Nanobody design against an Fe-S metabolism associated domain-containing protein from Chitinophaga

Target sequence: MSINEVQDKLIEDVMHLEDEESRQQYIDNIAKSLPLMEDKYKHEHYQVQGWISDIWVRAVYIKEKVWFTAASSDKATNGLLAMFSRVLSGNHPKDIADADIYFMNEISGLFQPFLTLQWPLILRKMKSQAVAYQIQLLQAL

Starting nanobody, numbered sequentially along the chain: QVQLVESGGGLVQAGGSLRLSCAASGFTISFSDNAWYRQAPGKEREWVAAIDALDDEPKYADSVKGRFTISRDNAKNTVYLQMNSLKPEDTAVYYCYVEKLGEYWGQGTQVTVSA

Predicted starting complex, target first:
């Protein structure tokens, strides 16, 4: 599925849930799919700066695609990280770098406003890592 | 193929200095993420220092800030770790790490700091 198709699916799934408890369960289930980050990578280089709690995001490049691992000390933040990872992981660096990420604008009001106000910092970190891979690919050509 | 070779480790007294080198072959280190990690006996591998691929800004673990300096020499295709004011707790195998279209680890170099 493309980045836009995954975003549209996430919006549809969340908007069809009728109450707060069902929405929270949906996010908790997505969070279970977030790959565990090894402790050695939980350091300043992978940290998302400006967030109240500790958040780490690490990209790896495998078979021409970018995959994200992430971790935080907060369960709700793990759900948010898992949603971004589902949307962006498994895509070419250029596709991630160029992507228009709109799903948060559609669903952010269903989750605590604090997380909503700071989610662009996560996206910036993930995109910056993809841009690095794109530059490396252009230098290899 | 791609290879990272660390050198410069050894035995040094507390308060001394060492300079580690990580020579890369099979690719150029420009626009790569570069880091040093270390592993003491019986402990997990831990991060020491990194240089970001895009902004060249060095970052350090709190335990080494002000004592260690990571640097990169693109002309020599080499990453360095200057270690000053060494302490016995700095004793470890030090590993060079590079991320550039994949992950690469060196084989490690032993640093031993005696009291």
């Amino acid at each position: 599925m493309s980045i836009n198709e995954v975003q549209d699916k996430l919006i549809e799934d969340v908007m069809h849930l009728e109450d707060e408890e069902s929405r929270q369960q949906y996010i908790d289930n997505i969070a279970k799919s977030l790959p565990l980050m090894e402790d050695k990578y939980k350091h300043e280089h992978y940290q998302v700066q400006g967030w109240i709690s500790d958040i780490w995001v690490r990209a790896v490049y495998i078979k021409e695609k970018v995959w994200f691992t992430a971790a935080s000390s907060d369960k709700a933040t793990n759900g948010l990280l898992a949603m971004f990872s589902r949307v962006l992981s498994g895509n070419h660096p250029k596709d991630i770098a160029d992507a228009d990420i709109y799903f948060m604008n559609e669903i952010s009001g269903l989750f605590q406003p604090f997380l909503t106000l700071q989610w662009p910092l996560i996206l910036r970190k993930m995109k910056s890592q993809a841009v690095a891979y794109q530059i490396q690919l252009l230098q290899a050509l | 193929q791609v290879q990272l070779v660390e050198s410069g480790g050894g035995l040094v007294q507390a308060g001394g200095s060492l300079r580690l080198s990580c020579a890369a072959s099979g690719f150029t280190i420009s626009f790569s993420d570069n880091a040093w990690y270390r592993q003491a006996p019986g402990k997990e591998r831990e991060w020491v220092a990194a240089i970001d691929a895009l902004d060249d800004e060095p970052k350090y673990a709190d335990s080494v800030k002000g004592r260690f300096t990571i640097s990169r020499d693109n002309a020599k295709n080499t990453v360095y770790l200057q270690m000053n004011s060494l302490k016995p707790e700095d004793t470890a195998v030090y590993y060079c790490y590079v991320e550039k279209l994949g992950e690469y680890w060196g084989q490690g170099t032993q640093v031993t700091v005696s009291a």

All structures and binding effects here, however plausible, are computed predictions rather than measurements.

Trial 1. Problem: The baseline, meaning the best design so far, is initially the starting nanobody. Its G102, in CDR3, grazes target Y61. How does G102->I alter the predicted interaction? Solution: It is diminished, so the change is dropped. Isoleucine still only grazes Y61, while binder D33 loses its hydrogen bond to target H45 and binder Y37 leaves target K40 and Y41. The branched side chain may shift the binder's seating.

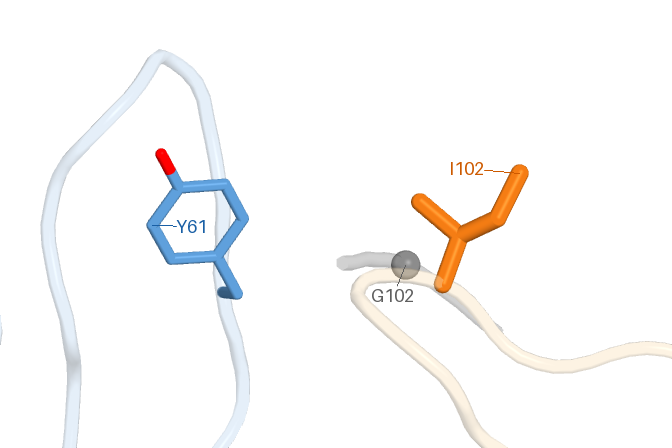
G102->I beside target Y61, with the old side chain gray, the new one orange and target residues blue. Throughout, dashed lines are the polar contacts of just the one model drawn; some don't hold up in repeat predictions, and the text doesn't count them.

Trial 2. Problem: F31 in CDR1 rests against target I135 and Q139, and E103 in CDR3 forms a salt bridge with target R58. How does F31->S with E103->D stack up against the baseline? Solution: Behind it in predicted binding, so neither is kept. D103 retains the bridge and S31 hydrogen-bonds to Q139, but the I135 contact disappears, as does framework packing on target K40. Losing the ring may matter, though neither change is tested alone.

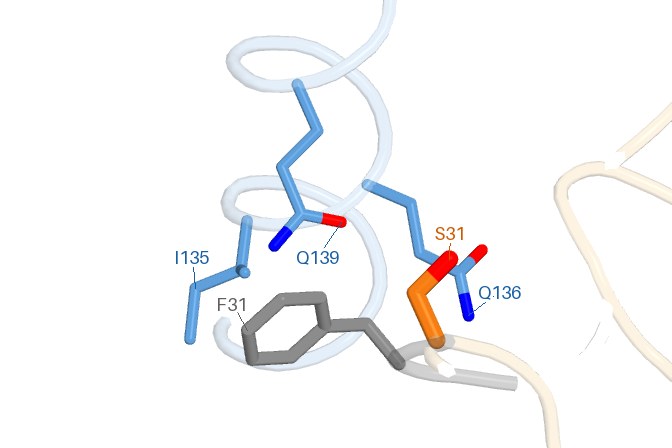
F31->S near target I135, Q136 and Q139.

Trial 3. Problem: In CDR3, Y97 hydrogen-bonds to target R58 and K100 lies against target Q136. Does predicted binding survive Y97->F and K100->Y intact? Solution: Yes, and it improves, making this the baseline. Y100 keeps the Q136 contact, while F97 only brushes target Y41, Y46 and R58. Binder E99 leaves target Y133 for a hydrogen bond to Y46 and a salt bridge with R58. Removing the hydroxyl may free R58 for that pairing, but this trial cannot divide the credit.

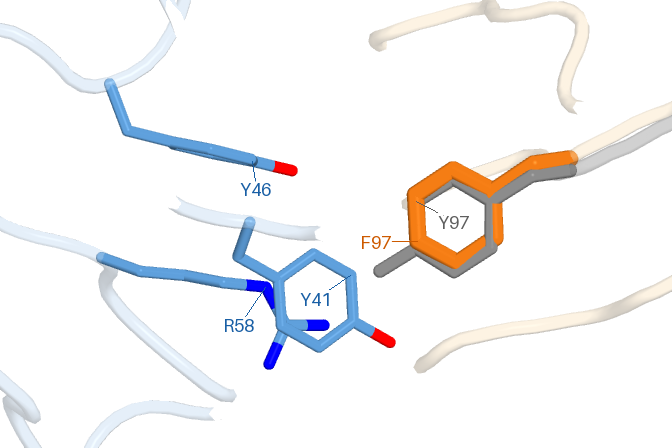
Y97->F among target Y41, Y46 and R58.

Trial 4. Problem: L101 in CDR3 nestles against target Y61, Q136 and L137, its backbone hydrogen-bonded to Q136. With L101->I, is binding tightened or loosened? Solution: Loosened, by the look of the prediction, and leucine stays. Isoleucine keeps those contacts, though binder E103 loses a hydrogen bond to target Y41. Branching closer to the backbone may fit this hydrophobic patch less well.

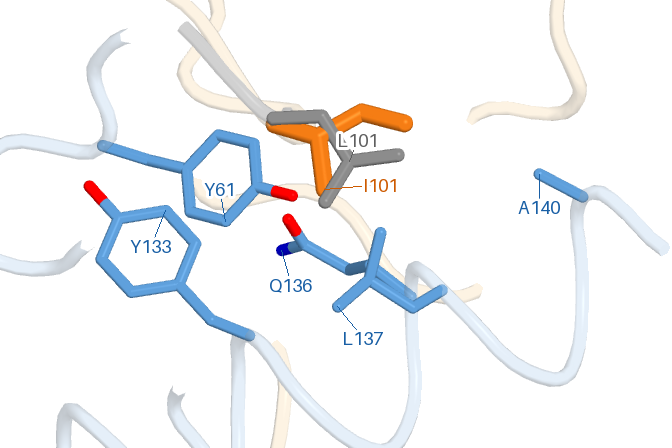
L101->I beside target Y61, Q136 and L137.

Trial 5. Problem: The binder's Y100 lies against target Q136. Does Y100->T leave affinity intact? Solution: No, predicted affinity drops, and tyrosine stays. Threonine hydrogen-bonds to Q136, but this apparently cannot replace the broad surface of a ring.

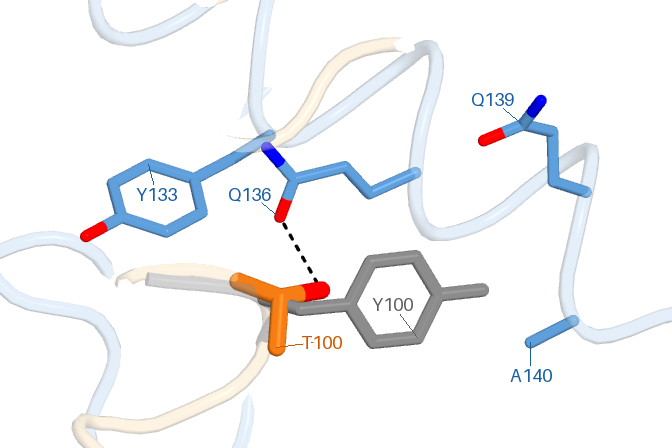
Y100->T near target Y133, Q136 and Q139.

Trial 6. Problem: S32 in CDR1 has only glancing contact with target Q136. Would S32->Y likely compromise the binder's hold? Solution: Yes, the predicted hold is far weaker, and the change is discarded. The complex cannot be modelled reliably, so its contacts are unknown. Tyrosine may be too large here.

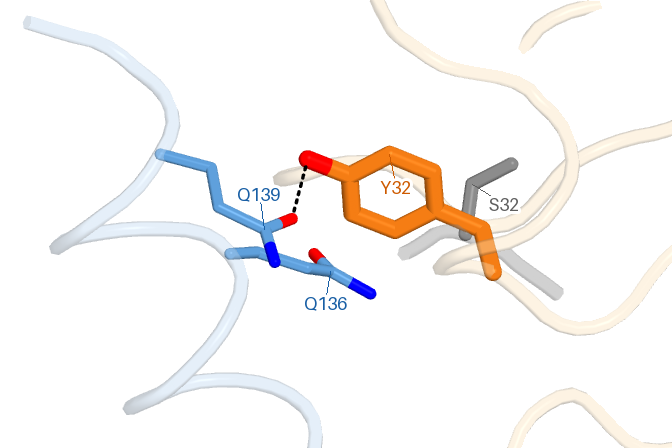
S32->Y with target Q136 and Q139.

Trial 7. Problem: D52 in CDR2 sits against target H45. How does D52->Q alter the predicted interaction? Solution: It leaves it essentially unaltered, and the baseline stands. Glutamine also meets H45, while binder L54 slides from target A132 to I135. The negative charge seems dispensable here.

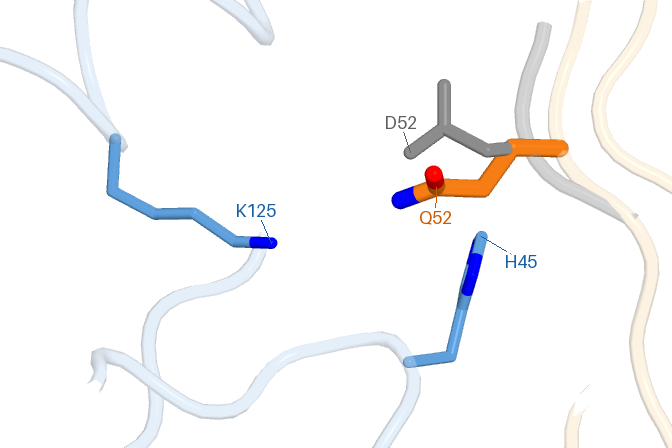
D52->Q near target H45 and K125.

Trial 8. Problem: Y100 in CDR3 still rests on target Q136. How does the Y100->L variant compare with the baseline? Solution: Far behind it in predicted binding, so tyrosine remains. Leucine also touches Q136, and binder E99 regains target Y133, so the contacts do not explain the drop. A flat ring may suit the glutamine's amide better than either branched side chain.

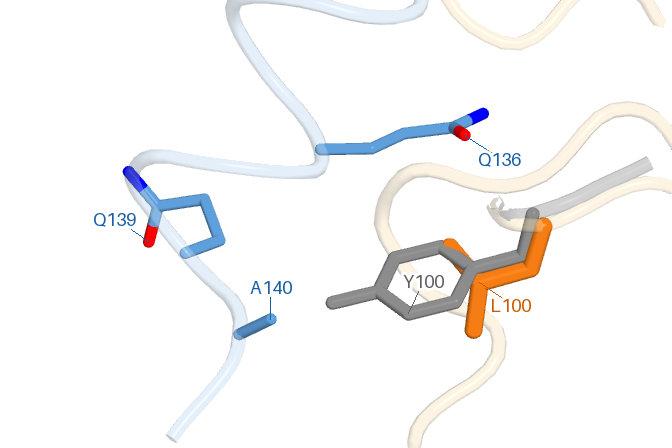
Y100->L near target Q136, Q139 and A140.

Trial 9. Problem: The binder's S32 just skims target Q136. Does predicted binding survive S32->T intact? Solution: Yes, and it improves, so T32 joins the baseline. Threonine settles against Q136, although binder F31 leaves target Q139. One extra methyl group probably fills a space too small for tyrosine.

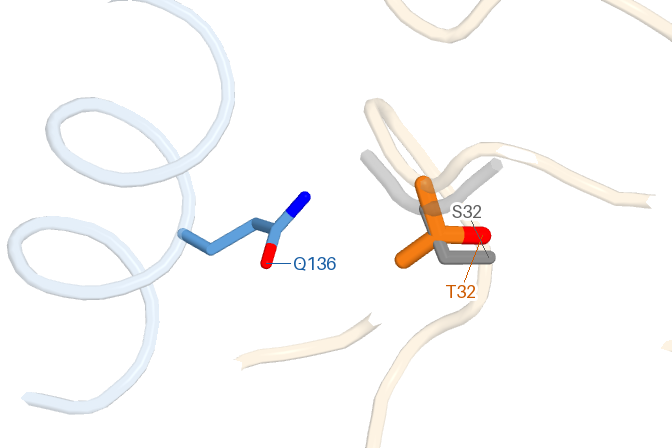
S32->T beside target Q136.

Trial 10. Problem: T32 in CDR1 contacts target Q136, and D52 in CDR2 contacts target H45. With T32->N and D52->Y, is binding tightened or loosened? Solution: Greatly loosened, according to the prediction, and both are dropped. No dependable binding arrangement emerges. Both side chains grow, so crowding is plausible, but either change could be responsible.

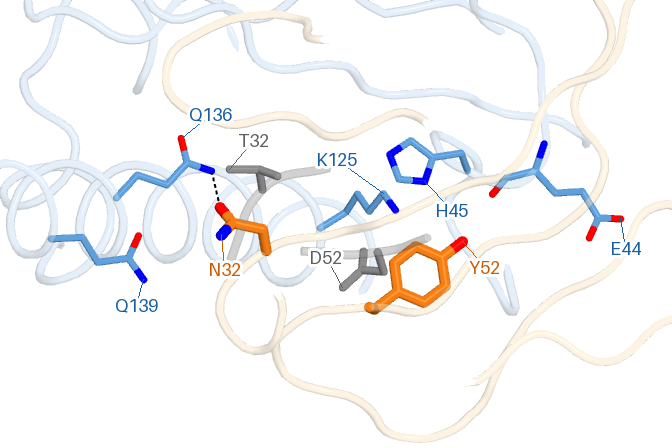
D52->Y and T32->N with target H45, K125 and Q136.

Trial 11. Problem: In CDR3, L101 lies against target Y61, Q136 and L137, while G102 brushes target Y61 and Y133. Do L101->D and G102->H leave affinity intact? Solution: No, predicted affinity falls sharply, and the baseline stands. The model cannot place this binder with confidence. A charge on a hydrophobic patch could be costly, as could bulk in place of glycine; their effects are not separated.

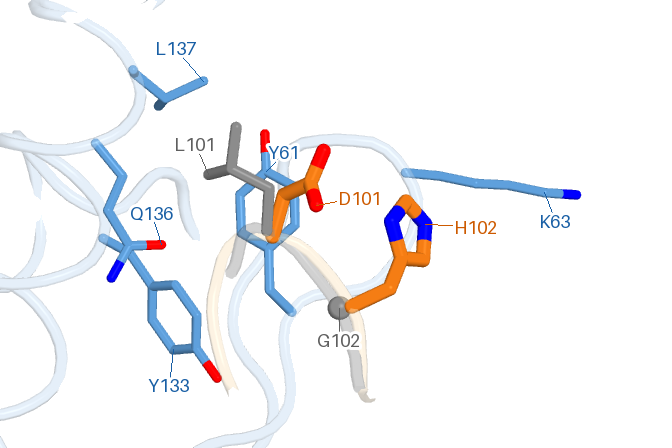
L101->D and G102->H laid onto the baseline's pose, near target Y61, Y133, Q136 and L137.

Trial 12. Problem: D33 in CDR1 and D52 in CDR2 both press against target H45, and D33 also hydrogen-bonds to it. Would D33->S with D52->Q likely compromise the hold? Solution: Unlikely; the predicted hold stays about the same, and the pair is not adopted. S33 keeps the hydrogen bond, Q52 adds one to the H45 backbone, and binder K59 forms a salt bridge with target E44. These additions bring no clear net benefit.

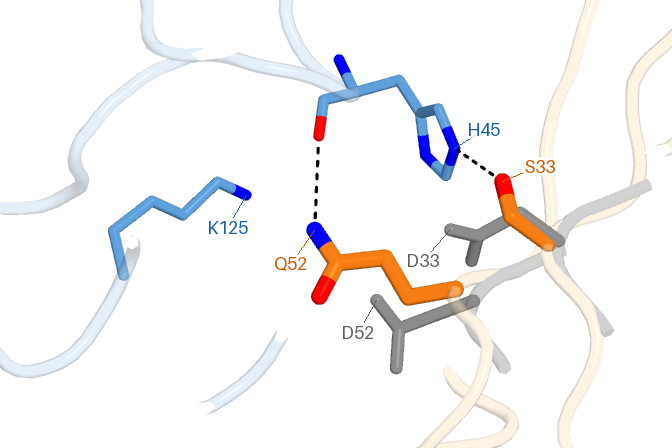
D52->Q and D33->S near target H45 and K125.

Trial 13. Problem: The baseline's D33 still touches and hydrogen-bonds to target H45. How does D33->S alone alter the predicted interaction? Solution: It is enhanced, and S33 is carried forward. Serine keeps the hydrogen bond and binder E99 now rests on target Y46, although binder T32 loses its packing against target Q136. A small neutral group may be cheaper to bury than a carboxylate. In trial 12, Q52 apparently offset this benefit.

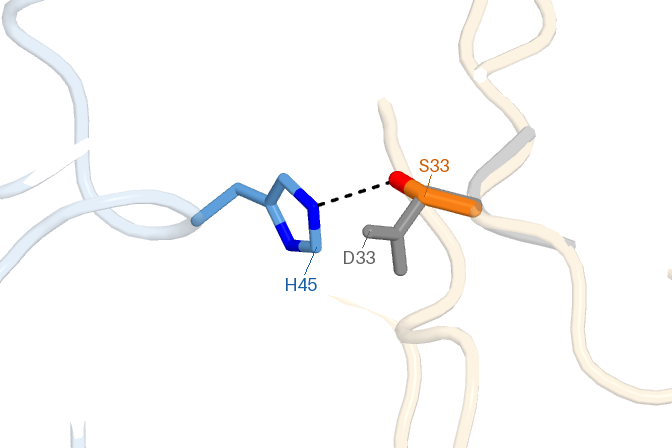
D33->S beside target H45.

Trial 14. Problem: In CDR2, D52 meets target H45 and K59 meets target E44. How does D52->L with K59->Y stack up against the baseline? Solution: Far behind it in predicted binding, so neither is kept. Both new residues keep their partners, but binder Y37, L54 and W105 lose contact with target Y41, S128 and K40, respectively. This polar patch may disfavor hydrophobic replacements, especially the loss of a positive charge beside E44, though neither change is isolated.

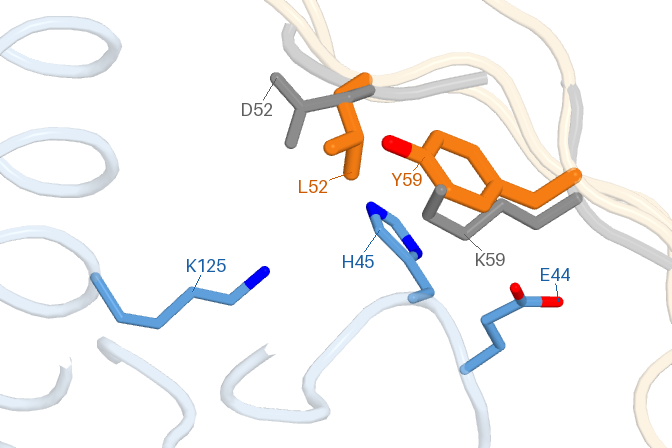
K59->Y and D52->L near target E44, H45 and K125.

Trial 15. Problem: Y100 in CDR3 leans on target Q136. Does predicted binding survive Y100->K, a return to the starting residue? Solution: No, it weakens, and tyrosine is retained. Lysine still reaches Q136, but binder E99 loses its backbone hydrogen bond to that residue and binder F97 slips off target Y41. The ring may help seat the loop, which suggests that it contributed in trial 3.

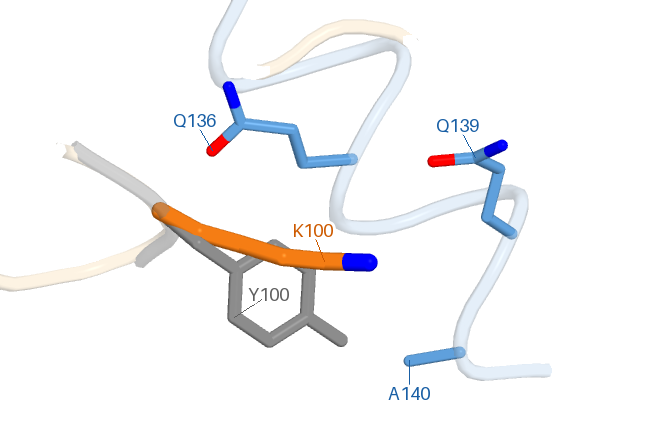
Y100->K near target Q136, Q139 and A140.

Trial 16. Problem: The binder's L101 contacts target Y61, Q136 and L137 and makes a backbone hydrogen bond to Q136. With L101->F, is binding tightened or loosened? Solution: Much loosened in the prediction, so leucine stays. Phenylalanine also reaches target Y133, but the backbone bond is lost, as is the salt bridge from binder K65 to target E44. Binder E103 approaches the like-charged target E38. As with isoleucine, shape appears to matter beyond hydrophobicity.

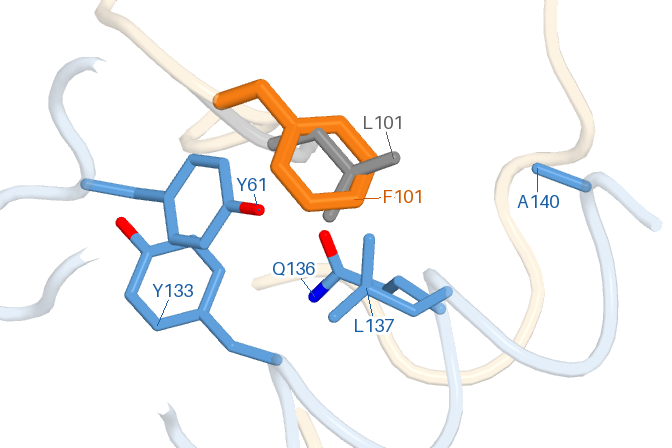
L101->F among target Y61, Y133, Q136 and L137.

Trial 17. Problem: F31 in CDR1 rests on target I135, its backbone hydrogen-bonded to target Q136. Does F31->Y leave affinity intact? Solution: Yes, predicted affinity is about the same, and the baseline keeps phenylalanine. Tyrosine preserves both contacts and adds one with target Q139. The ring seems to do the work, with little help from the hydroxyl.

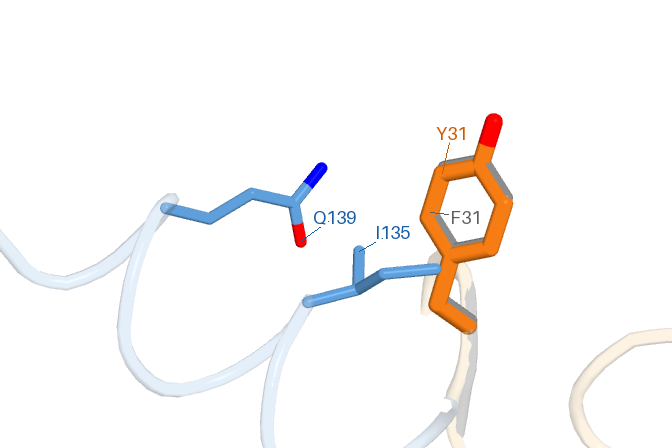
F31->Y beside target I135 and Q139.

The best design comes from trial 13 and carries S32->T, D33->S, Y97->F and K100->Y. It is predicted to bind far better than the start, with a confidently modelled interface.

Final sequence: QVQLVESGGGLVQAGGSLRLSCAASGFTISFTSNAWYRQAPGKEREWVAAIDALDDEPKYADSVKGRFTISRDNAKNTVYLQMNSLKPEDTAVYYCFVEYLGEYWGQGTQVTVSA

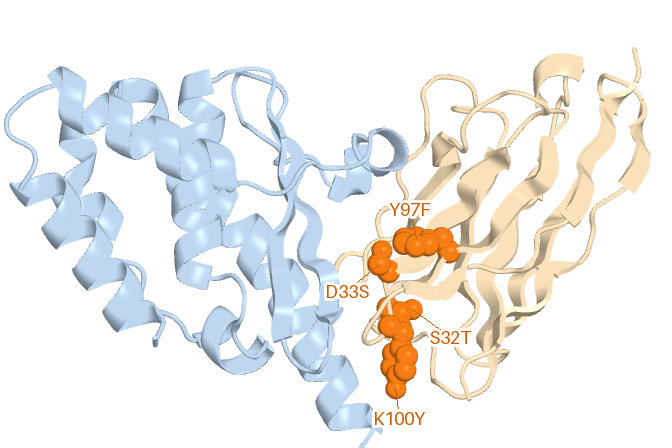
The final complex, with the target pale blue, the binder pale orange and side chains that differ from the start as orange spheres.

What does this target want? Around the target helix bearing Q136, the predictions favor tyrosine at binder position 100, leucine at 101, an aromatic ring at 31 and a small threonine at 32. The backbones of binder residues 31, 99 and 101 all hydrogen-bond to Q136.

At target H45, they favor a small neutral hydrogen-bonding residue at binder position 33, with D52 retained. In the favored design, binder E99 and E103 pair with target R58, and binder F97 meets target Y41. Binder K59 and K65 face target E44, while framework Y37, W47 and W105 cover the target's K40 to E44 stretch. Most of these supporting residues are never varied alone.

The predictions disfavor a large ring at binder position 32, added bulk at 102, threonine, leucine or lysine at 100, and even close hydrophobic substitutes for L101. Hydrophobic replacements at 52 and 59 are also suspect, though tried only in combinations.